# Recognizing a Charged Helix and Its Neighbouring Strands

A charged protein surface is well solvated, and a binder must compensate for the water it displaces. The site on this target, a winged helix-turn-helix transcriptional regulator, posed that problem: a helix bearing lysine and arginine lay beside strands that mixed polar, aliphatic and aromatic side chains.

Target sequence: MMTIYEALAEPMRRRILDLLRERPRLVGELVDLLGVSQPLVSKHLRVLREVELVRVRQDAQRHWYELRLEPLMEIDDWLASYRRLWESNFERLDDLLNKLQDEENQHDESHSDR

Starting antibody Fv: VH: QVQLQQSGPRLVRPSQTLSLTCAISGDSVSNTAVVWSWIRQSPSRGLEWLGRTYYQSSWKNDYAVSVKSRITVNPDTSRNQFTLQLNSVTPEDTALYYCARAYYFDGDMDGIYVDYWGQGTLVTVSS VL: QSALTQPASVSGSPGQSITISCTGTSSGILIGTPVNWYQQHPDKAPKVLLYENNLRASGVSSRFSGSKSGNTASLTISGLQAEDQADYHCSSYDKDLGYVFGGGTKLTVL

Folding the sequences together gives this model.
Amino acid sequence: MMTIYEALAEPMRRRILDLLRERPRLVGELVDLLGVSQPLVSKHLRVLREVELVRVRQDAQRHWYELRLEPLMEIDDWLASYRRLWESNFERLDDLLNKLQDEENQHDESHSDR
Amino acid sequence: QVQLQQSGPRLVRPSQTLSLTCAISGDSVSNTAVVWSWIRQSPSRGLEWLGRTYYQSSWKNDYAVSVKSRITVNPDTSRNQFTLQLNSVTPEDTALYYCARAYYFDGDMDGIYVDYWGQGTLVTVSS
Amino acid sequence: QSALTQPASVSGSPGQSITISCTGTSSGILIGTPVNWYQQHPDKAPKVLLYENNLRASGVSSRFSGSKSGNTASLTISGLQAEDQADYHCSSYDKDLGYVFGGGTKLTVL
Repeated sequence: MMTIYEALAEPMRRRILDLLRERPRLVGELVDLLGVSQPLVSKHLRVLREVELVRVRQDAQRHWYELRLEPLMEIDDWLASYRRLWESNFERLDDLLNKLQDEENQHDESHSDR
Repeated sequence: QVQLQQSGPRLVRPSQTLSLTCAISGDSVSNTAVVWSWIRQSPSRGLEWLGRTYYQSSWKNDYAVSVKSRITVNPDTSRNQFTLQLNSVTPEDTALYYCARAYYFDGDMDGIYVDYWGQGTLVTVSS
Repeated sequence: QSALTQPASVSGSPGQSITISCTGTSSGILIGTPVNWYQQHPDKAPKVLLYENNLRASGVSSRFSGSKSGNTASLTISGLQAEDQADYHCSSYDKDLGYVFGGGTKLTVL
């Protein structure tokens, strides 16, 4: 089974998602915008459907492709932990700088007596 | 609504030619978005694709390797139908024969599926 | 030997869910290629239920659903009803063999 990360590794698939972010589209529109063959676009769309990043809405004989945000939210959740780590590191740096400034102030006071 | 109506003889003698006709209503045999196929069904082989005809810039045919030397599938645009001719039949060709319309999802050959089937014609090859 | 393998039969009771599998042989025919499903009642032509792995044909109940993972596809029928008793065929496309069909699965509703 292909993972969502494997599906996103291909630049053409990312371009397709960007176009679908704007609005739902027919396969013919994607072919025109991407300038490649329809079978190639269809194969990429099939991969994106398999990982549930797109869905097909049937309207009479037309198949509209639509972006699905749920798998992207899973990626966002994963990235959030790294953002919290980055923020924690910034807080640690801020704490260190405050500690160094406090020790410098205490050193100055101790120098003066002590 | 698409309908496929089959006609042709139900008994054929060995070494003769099996000929079947599939009349199309609700679509054109020249429809470039679809292909027109023959599929047969027997207890020993199940469902078995035989061949197809379709129009894309010109008329084209693809045939299953198992019958390629004996099969012809032809369109008839004036009558809006297509035909099967299977030469030199043997009792192993006894089967229920279906004509079928198949559609290429998103124009991709890998996405082909049969969306309409004829009613079926049981053809017996026997002396 | 078919390039697609299905169990010969499955059974279920009304209201239950059942699943019919379809597996490509060692060639991996279903990897990257969609599967289709056809329902065939006795003495009737097959009719398409699902195409592109999980898209339902017009008029097909949402009780029918499909999935595919790697080289194995599944048809699931929920809320089993007596009229679901039929043969079920999976199918796919191969560039060398053309349209390929599984051997079929007979579903019995008990």

All complexes were predicted, and effects on binding were computed from their interfaces rather than measured. HC and LC mark the antibody's heavy and light chains, and unprefixed residues belong to the target. Numbering runs sequentially along each chain. Each variant was compared with the baseline, the best design up to that point.

## 1. HC p.Asp106Tyr + LC p.Glu52Ala + LC p.Leu55Asp

This variant was predicted to bind far more weakly. In the baseline, HC Asp106 hydrogen-bonded to Tyr65, LC Glu52 formed salt bridges with Arg46 and Arg49, and LC Leu55 rested against Val56. No reliable pose emerged afterwards. Removing carboxylates and placing a charge beside valine could both have been costly.

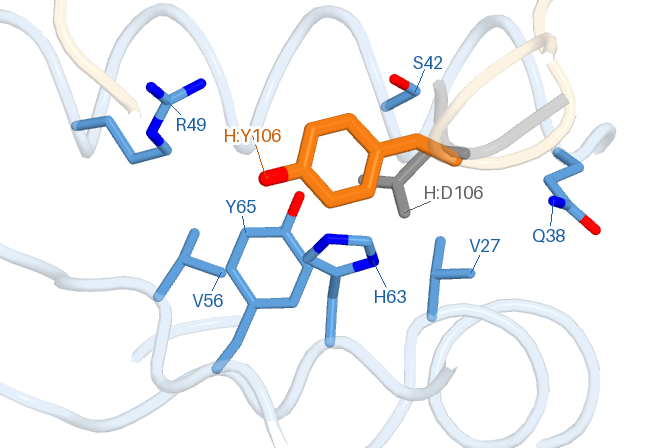
HC p.Asp106Tyr is overlaid on the baseline pose near Val27, Gln38 and Tyr65, with the old side chain gray, the new one orange and target residues blue. Dashes in these pictures mark polar contacts in a single prediction; the text follows the consensus of the predictions, so the two can differ.

## 2. HC p.Asp110Thr + HC p.Gly111Ser + LC p.Tyr51Trp

The swaps brought a large predicted loss. HC Asp110 had paired with Lys43, HC Gly111 had grazed Arg46, and LC Tyr51, a framework residue, had hydrogen-bonded to Gln58 and His63. The variant could not be placed with confidence, but threonine lacks the charge and tryptophan the hydroxyl that probably served those bonds.

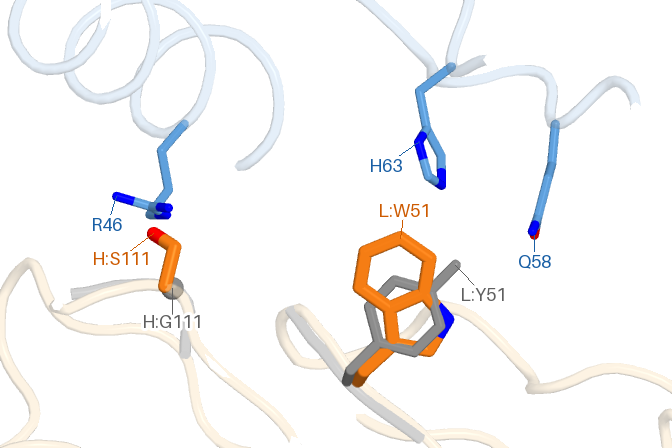
LC p.Tyr51Trp and HC p.Gly111Ser are laid onto the baseline pose with Arg46, Gln58 and His63.

## 3. HC p.Tyr104Leu

Predicted affinity increased, and this variant became the baseline. Neither tyrosine nor leucine at this CDR-H3 position kept a steady contact with the target, so the contacts did not explain the gain. An effect on loop shape was one possibility.

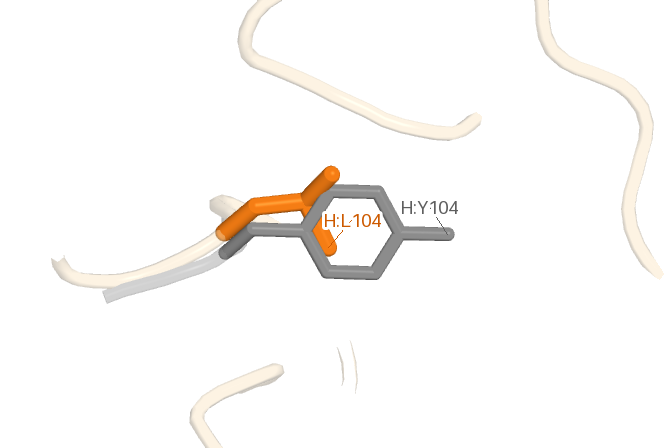
HC p.Tyr104Leu is shown, with no target residue near enough to draw.

## 4. HC p.Asp110Asn + LC p.Tyr51Arg

The modelled interaction became much weaker. Asparagine kept the size of HC Asp110 but not the charge that had attracted Lys43. Arginine replaced the partner of Gln58 and His63 while adding positive charge opposite a basic site. Without a dependable pose, electrostatic mismatch remained an inference.

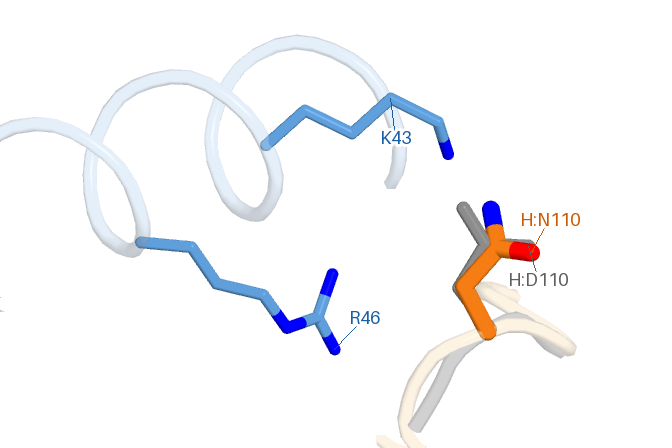
HC p.Asp110Asn is superimposed on the baseline pose beside Lys43 and Arg46.

## 5. HC p.Gly107Met + LC p.Glu52Trp + LC p.Arg56Gln

This combination was predicted to be very harmful, and its binding geometry was uncertain. HC Gly107 had only brushed Gln38 and Pro39, as LC Arg56 had Gln58. Losing the salt bridges of LC Glu52 was the likeliest cause, although methionine might also have crowded the loop.

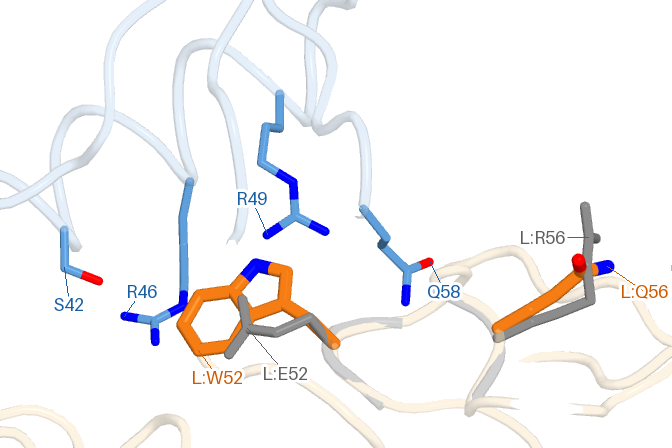
LC p.Glu52Trp and LC p.Arg56Gln are overlaid on the baseline pose with Arg46, Arg49 and Gln58.

## 6. HC p.Phe105Met + LC p.Tyr51Phe + LC p.Leu55Tyr

Predicted affinity decreased sharply. All three positions had faced the strands: HC Phe105 lay against His63 and Tyr65, LC Tyr51 bonded to Gln58 and His63, and LC Leu55 met Val56. No trustworthy pose remained, suggesting that hydrophobic character alone could not replace particular shapes and hydrogen bonds.

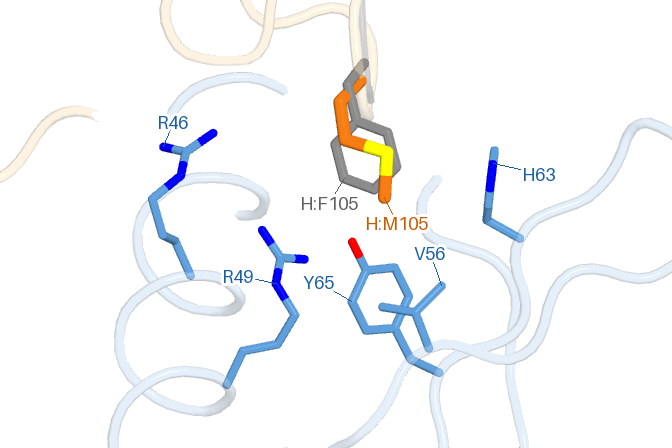
HC p.Phe105Met appears with Val56, His63 and Tyr65.

## 7. LC p.Ile31Tyr

The swap was predicted to be harmless but offered no clear gain, and it was not kept. Isoleucine at this CDR-L1 position had no persistent target contact. Tyrosine merely skimmed Glu50, apparently too lightly to matter.

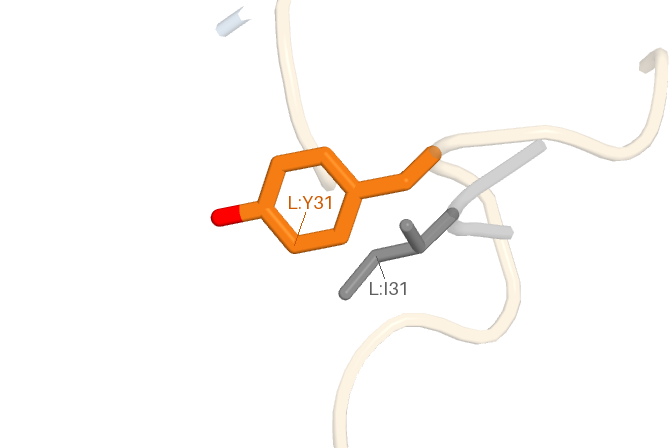
LC p.Ile31Tyr is shown without target residues, none being close enough to draw.

## 8. HC p.Leu104Met + HC p.Gly111Asp

The pair was predicted to bind more weakly. HC Met104 made no lasting contact, while HC Asp111 packed against Arg46 and formed a salt bridge with it. LC Lys68 also paired with Glu50. However, HC Asp108 lost its bridge to Lys43 and its packing against Pro39 and Ser42. The new ion pairs may not have repaid the disruption nearby.

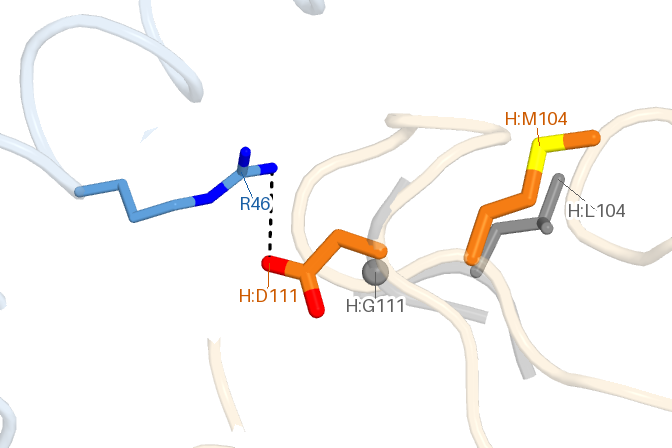
HC p.Gly111Asp and HC p.Leu104Met are drawn with Arg46.

## 9. HC p.Val35Leu + HC p.Asp106Glu + LC p.Ile31Tyr

The modelled interaction grew stronger, and all three swaps entered the baseline. HC Glu106 retained aspartate's contacts with Val27, Gln38, Ser42 and Tyr65 and added a hydrogen bond to Ser42, plausibly through the reach of its extra methylene. LC Tyr31 now lay against Met1 and hydrogen-bonded to its backbone, whereas HC position 35 had no steady contact before or after.

Elsewhere, HC Asp108 shifted its packing from Ser42 to Lys43, and LC Lys68 gained a salt bridge with Glu50. This variant alone could not apportion the credit.

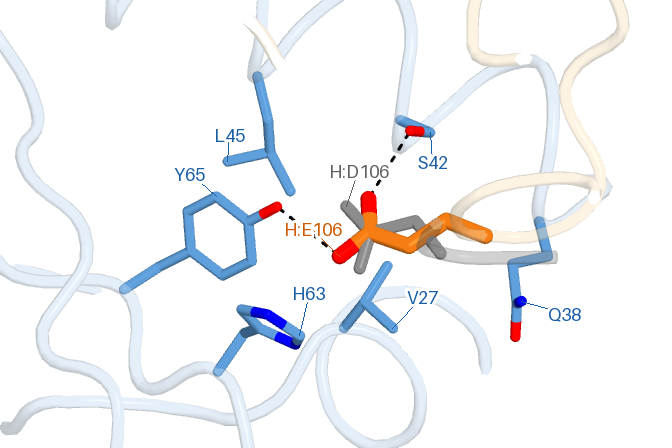
HC p.Asp106Glu is shown among Val27, Gln38, Ser42 and Tyr65.

## 10. HC p.Glu106Asp

Reversion produced a predicted loss, so glutamate stayed. The shorter side chain gave up both its packing and its hydrogen bond with Ser42. The bridge from LC Lys68 to Glu50 disappeared too, as did the packing of LC Leu55 against Gln58. Because charge was unchanged, this single swap pointed to side-chain length as glutamate's advantage.

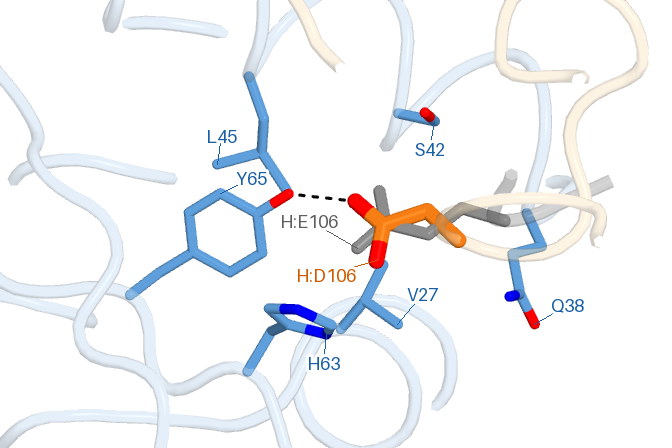
HC p.Glu106Asp is shown among Val27, Gln38, Ser42 and Tyr65.

## 11. HC p.Ala102Leu + LC p.Asn53Ser

This variant was predicted to bind more tightly and became the baseline. Neither residue at HC position 102 engaged the target consistently, and LC Ser53 lost asparagine's glancing contact with Glu50. The contacts left the gain unexplained, and neither swap was tested alone.

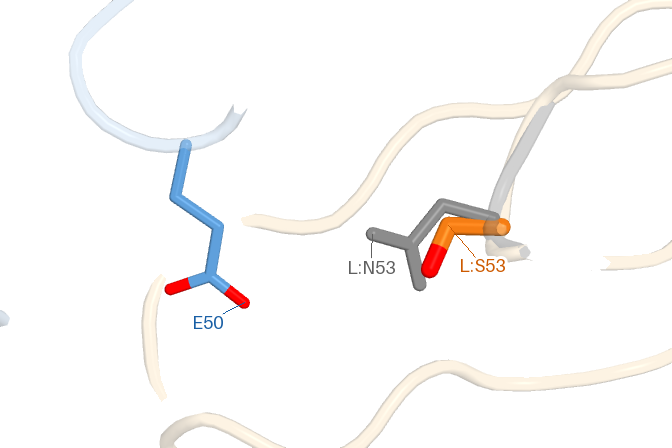
LC p.Asn53Ser appears with Glu50.

## 12. LC p.Glu52Phe

A large predicted loss followed. Phenylalanine preserved the backbone hydrogen bond to Arg49 and packed against that residue, but forfeited the salt bridges to Arg46 and Arg49. Arg46 found other partners in HC Asp110 and LC Gly32, which apparently could not substitute for a carboxylate serving both arginines.

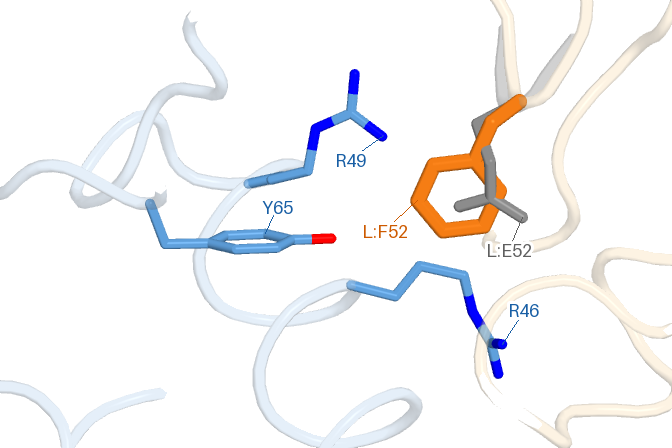
LC p.Glu52Phe is drawn with Arg46, Arg49 and Tyr65.

## 13. HC p.Gly111Arg + LC p.Tyr51Asn

Together these swaps made the modelled interaction far weaker, with no credible pose. Arginine put bulk and like charge where glycine had lightly touched Arg46. Asparagine was probably too short to reproduce tyrosine's bonds to Gln58 and His63. Either could have been responsible.

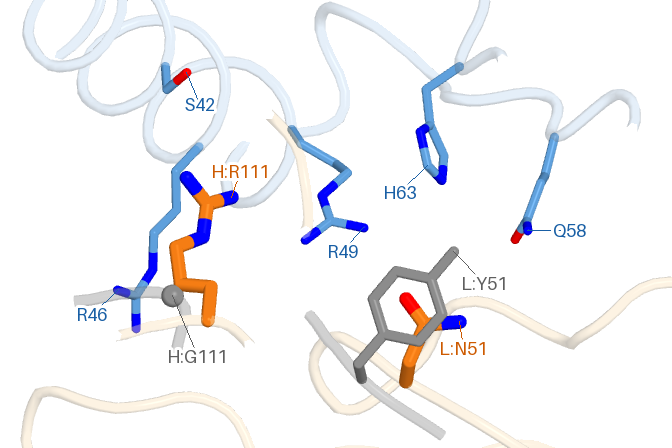
LC p.Tyr51Asn and HC p.Gly111Arg are laid onto the baseline pose near Arg46, Gln58 and His63.

## 14. HC p.Gly111Tyr

This single swap was predicted to be severely harmful. Although glycine had hardly touched Arg46, replacing it with tyrosine left the complex without a well-defined arrangement. The position may have lacked room for a ring or required a backbone conformation that favors glycine.

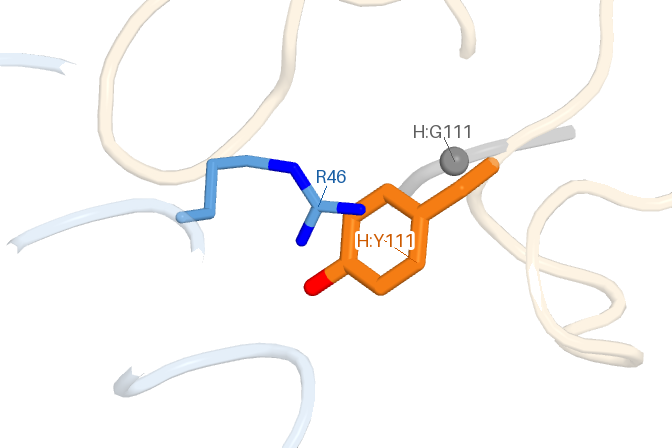
HC p.Gly111Tyr is overlaid on the baseline pose beside Arg46.

## 15. LC p.Pro34Arg

Predicted affinity fell steeply. Proline in CDR-L1 had provided a compact, uncharged surface against Arg46, and the variant could not be positioned reliably. Repulsion between the arginines and loss of proline's backbone constraint were both plausible causes.

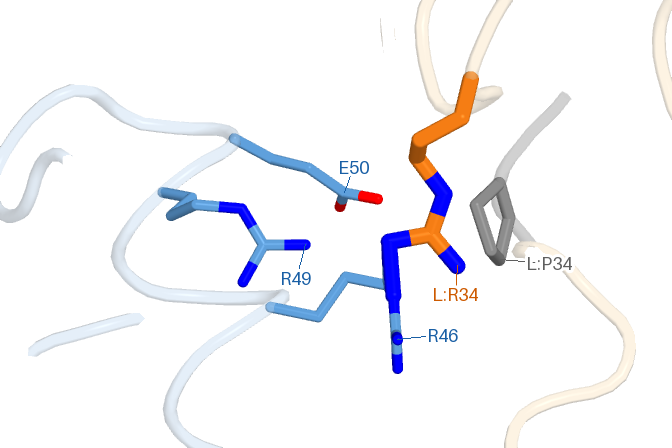
LC p.Pro34Arg is superimposed on the baseline pose with Arg46, Arg49 and Glu50.

## 16. LC p.Asn54Pro

The variant was predicted to bind more weakly. Asparagine in CDR-L2 had hydrogen-bonded to Arg49, whereas proline, lacking a polar side chain, only brushed Arg49 and Val56. HC Asp108 also lost its packing against Pro39. New packing elsewhere, against Gln38 and His63, seemingly did not compensate.

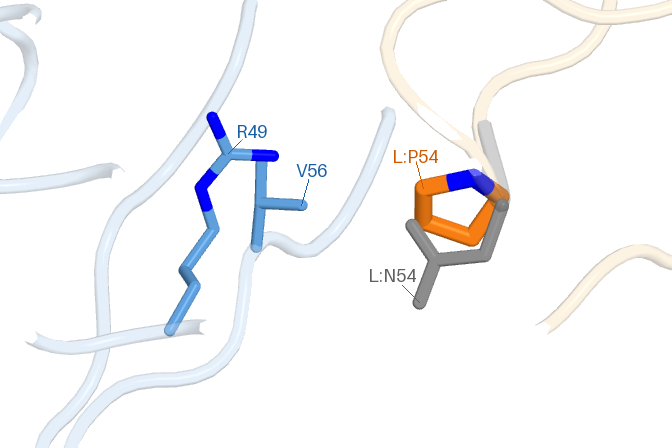
LC p.Asn54Pro appears with Arg49 and Val56.

## The resulting design

Variant 11 was the best overall and was predicted to bind far more tightly than the starting antibody. It carried HC p.Val35Leu + HC p.Ala102Leu + HC p.Tyr104Leu + HC p.Asp106Glu + LC p.Ile31Tyr + LC p.Asn53Ser.

Final sequence: VH: QVQLQQSGPRLVRPSQTLSLTCAISGDSVSNTAVLWSWIRQSPSRGLEWLGRTYYQSSWKNDYAVSVKSRITVNPDTSRNQFTLQLNSVTPEDTALYYCARLYLFEGDMDGIYVDYWGQGTLVTVSS VL: QSALTQPASVSGSPGQSITISCTGTSSGILYGTPVNWYQQHPDKAPKVLLYESNLRASGVSSRFSGSKSGNTASLTISGLQAEDQADYHCSSYDKDLGYVFGGGTKLTVL

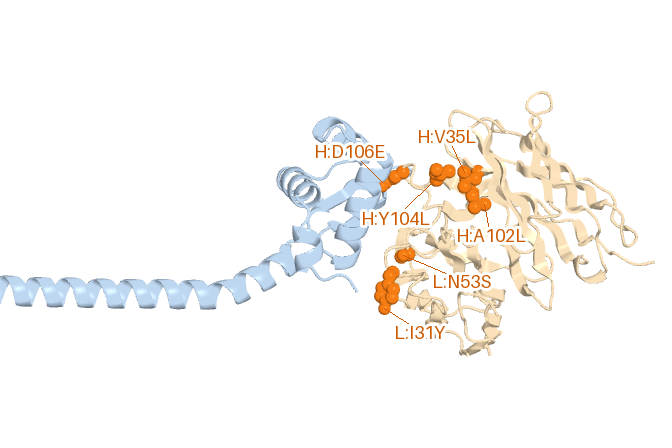
The whole final complex shows the target in pale blue, the binder in pale orange and side chains that differ from the start as orange spheres.

## What this target asked of a binder

The predictions favored carboxylates facing the basic helix: LC Glu52 for Arg46 and Arg49, HC Asp108 for Lys43 and Arg46, and HC Asp110 for Lys43. Of these, only LC Glu52 was tested singly. At HC position 106 they preferred glutamate, which hydrogen-bonded to both Ser42 and Tyr65, over aspartate. They also favored compact LC Pro34 and HC Gly111 beside Arg46, and polar LC Asn54 beside Arg49.

Against the strands, the preferred models kept aromatic HC Phe105, hydrogen-bonding LC Tyr51 and aliphatic LC Leu55, although these were changed only in combinations. Positions without steady contacts mattered too, as leucine at HC position 104 showed.

The predictions argued against removing interface acids, putting bulky or positive side chains near Arg46, and adding a salt bridge at the expense of established contacts.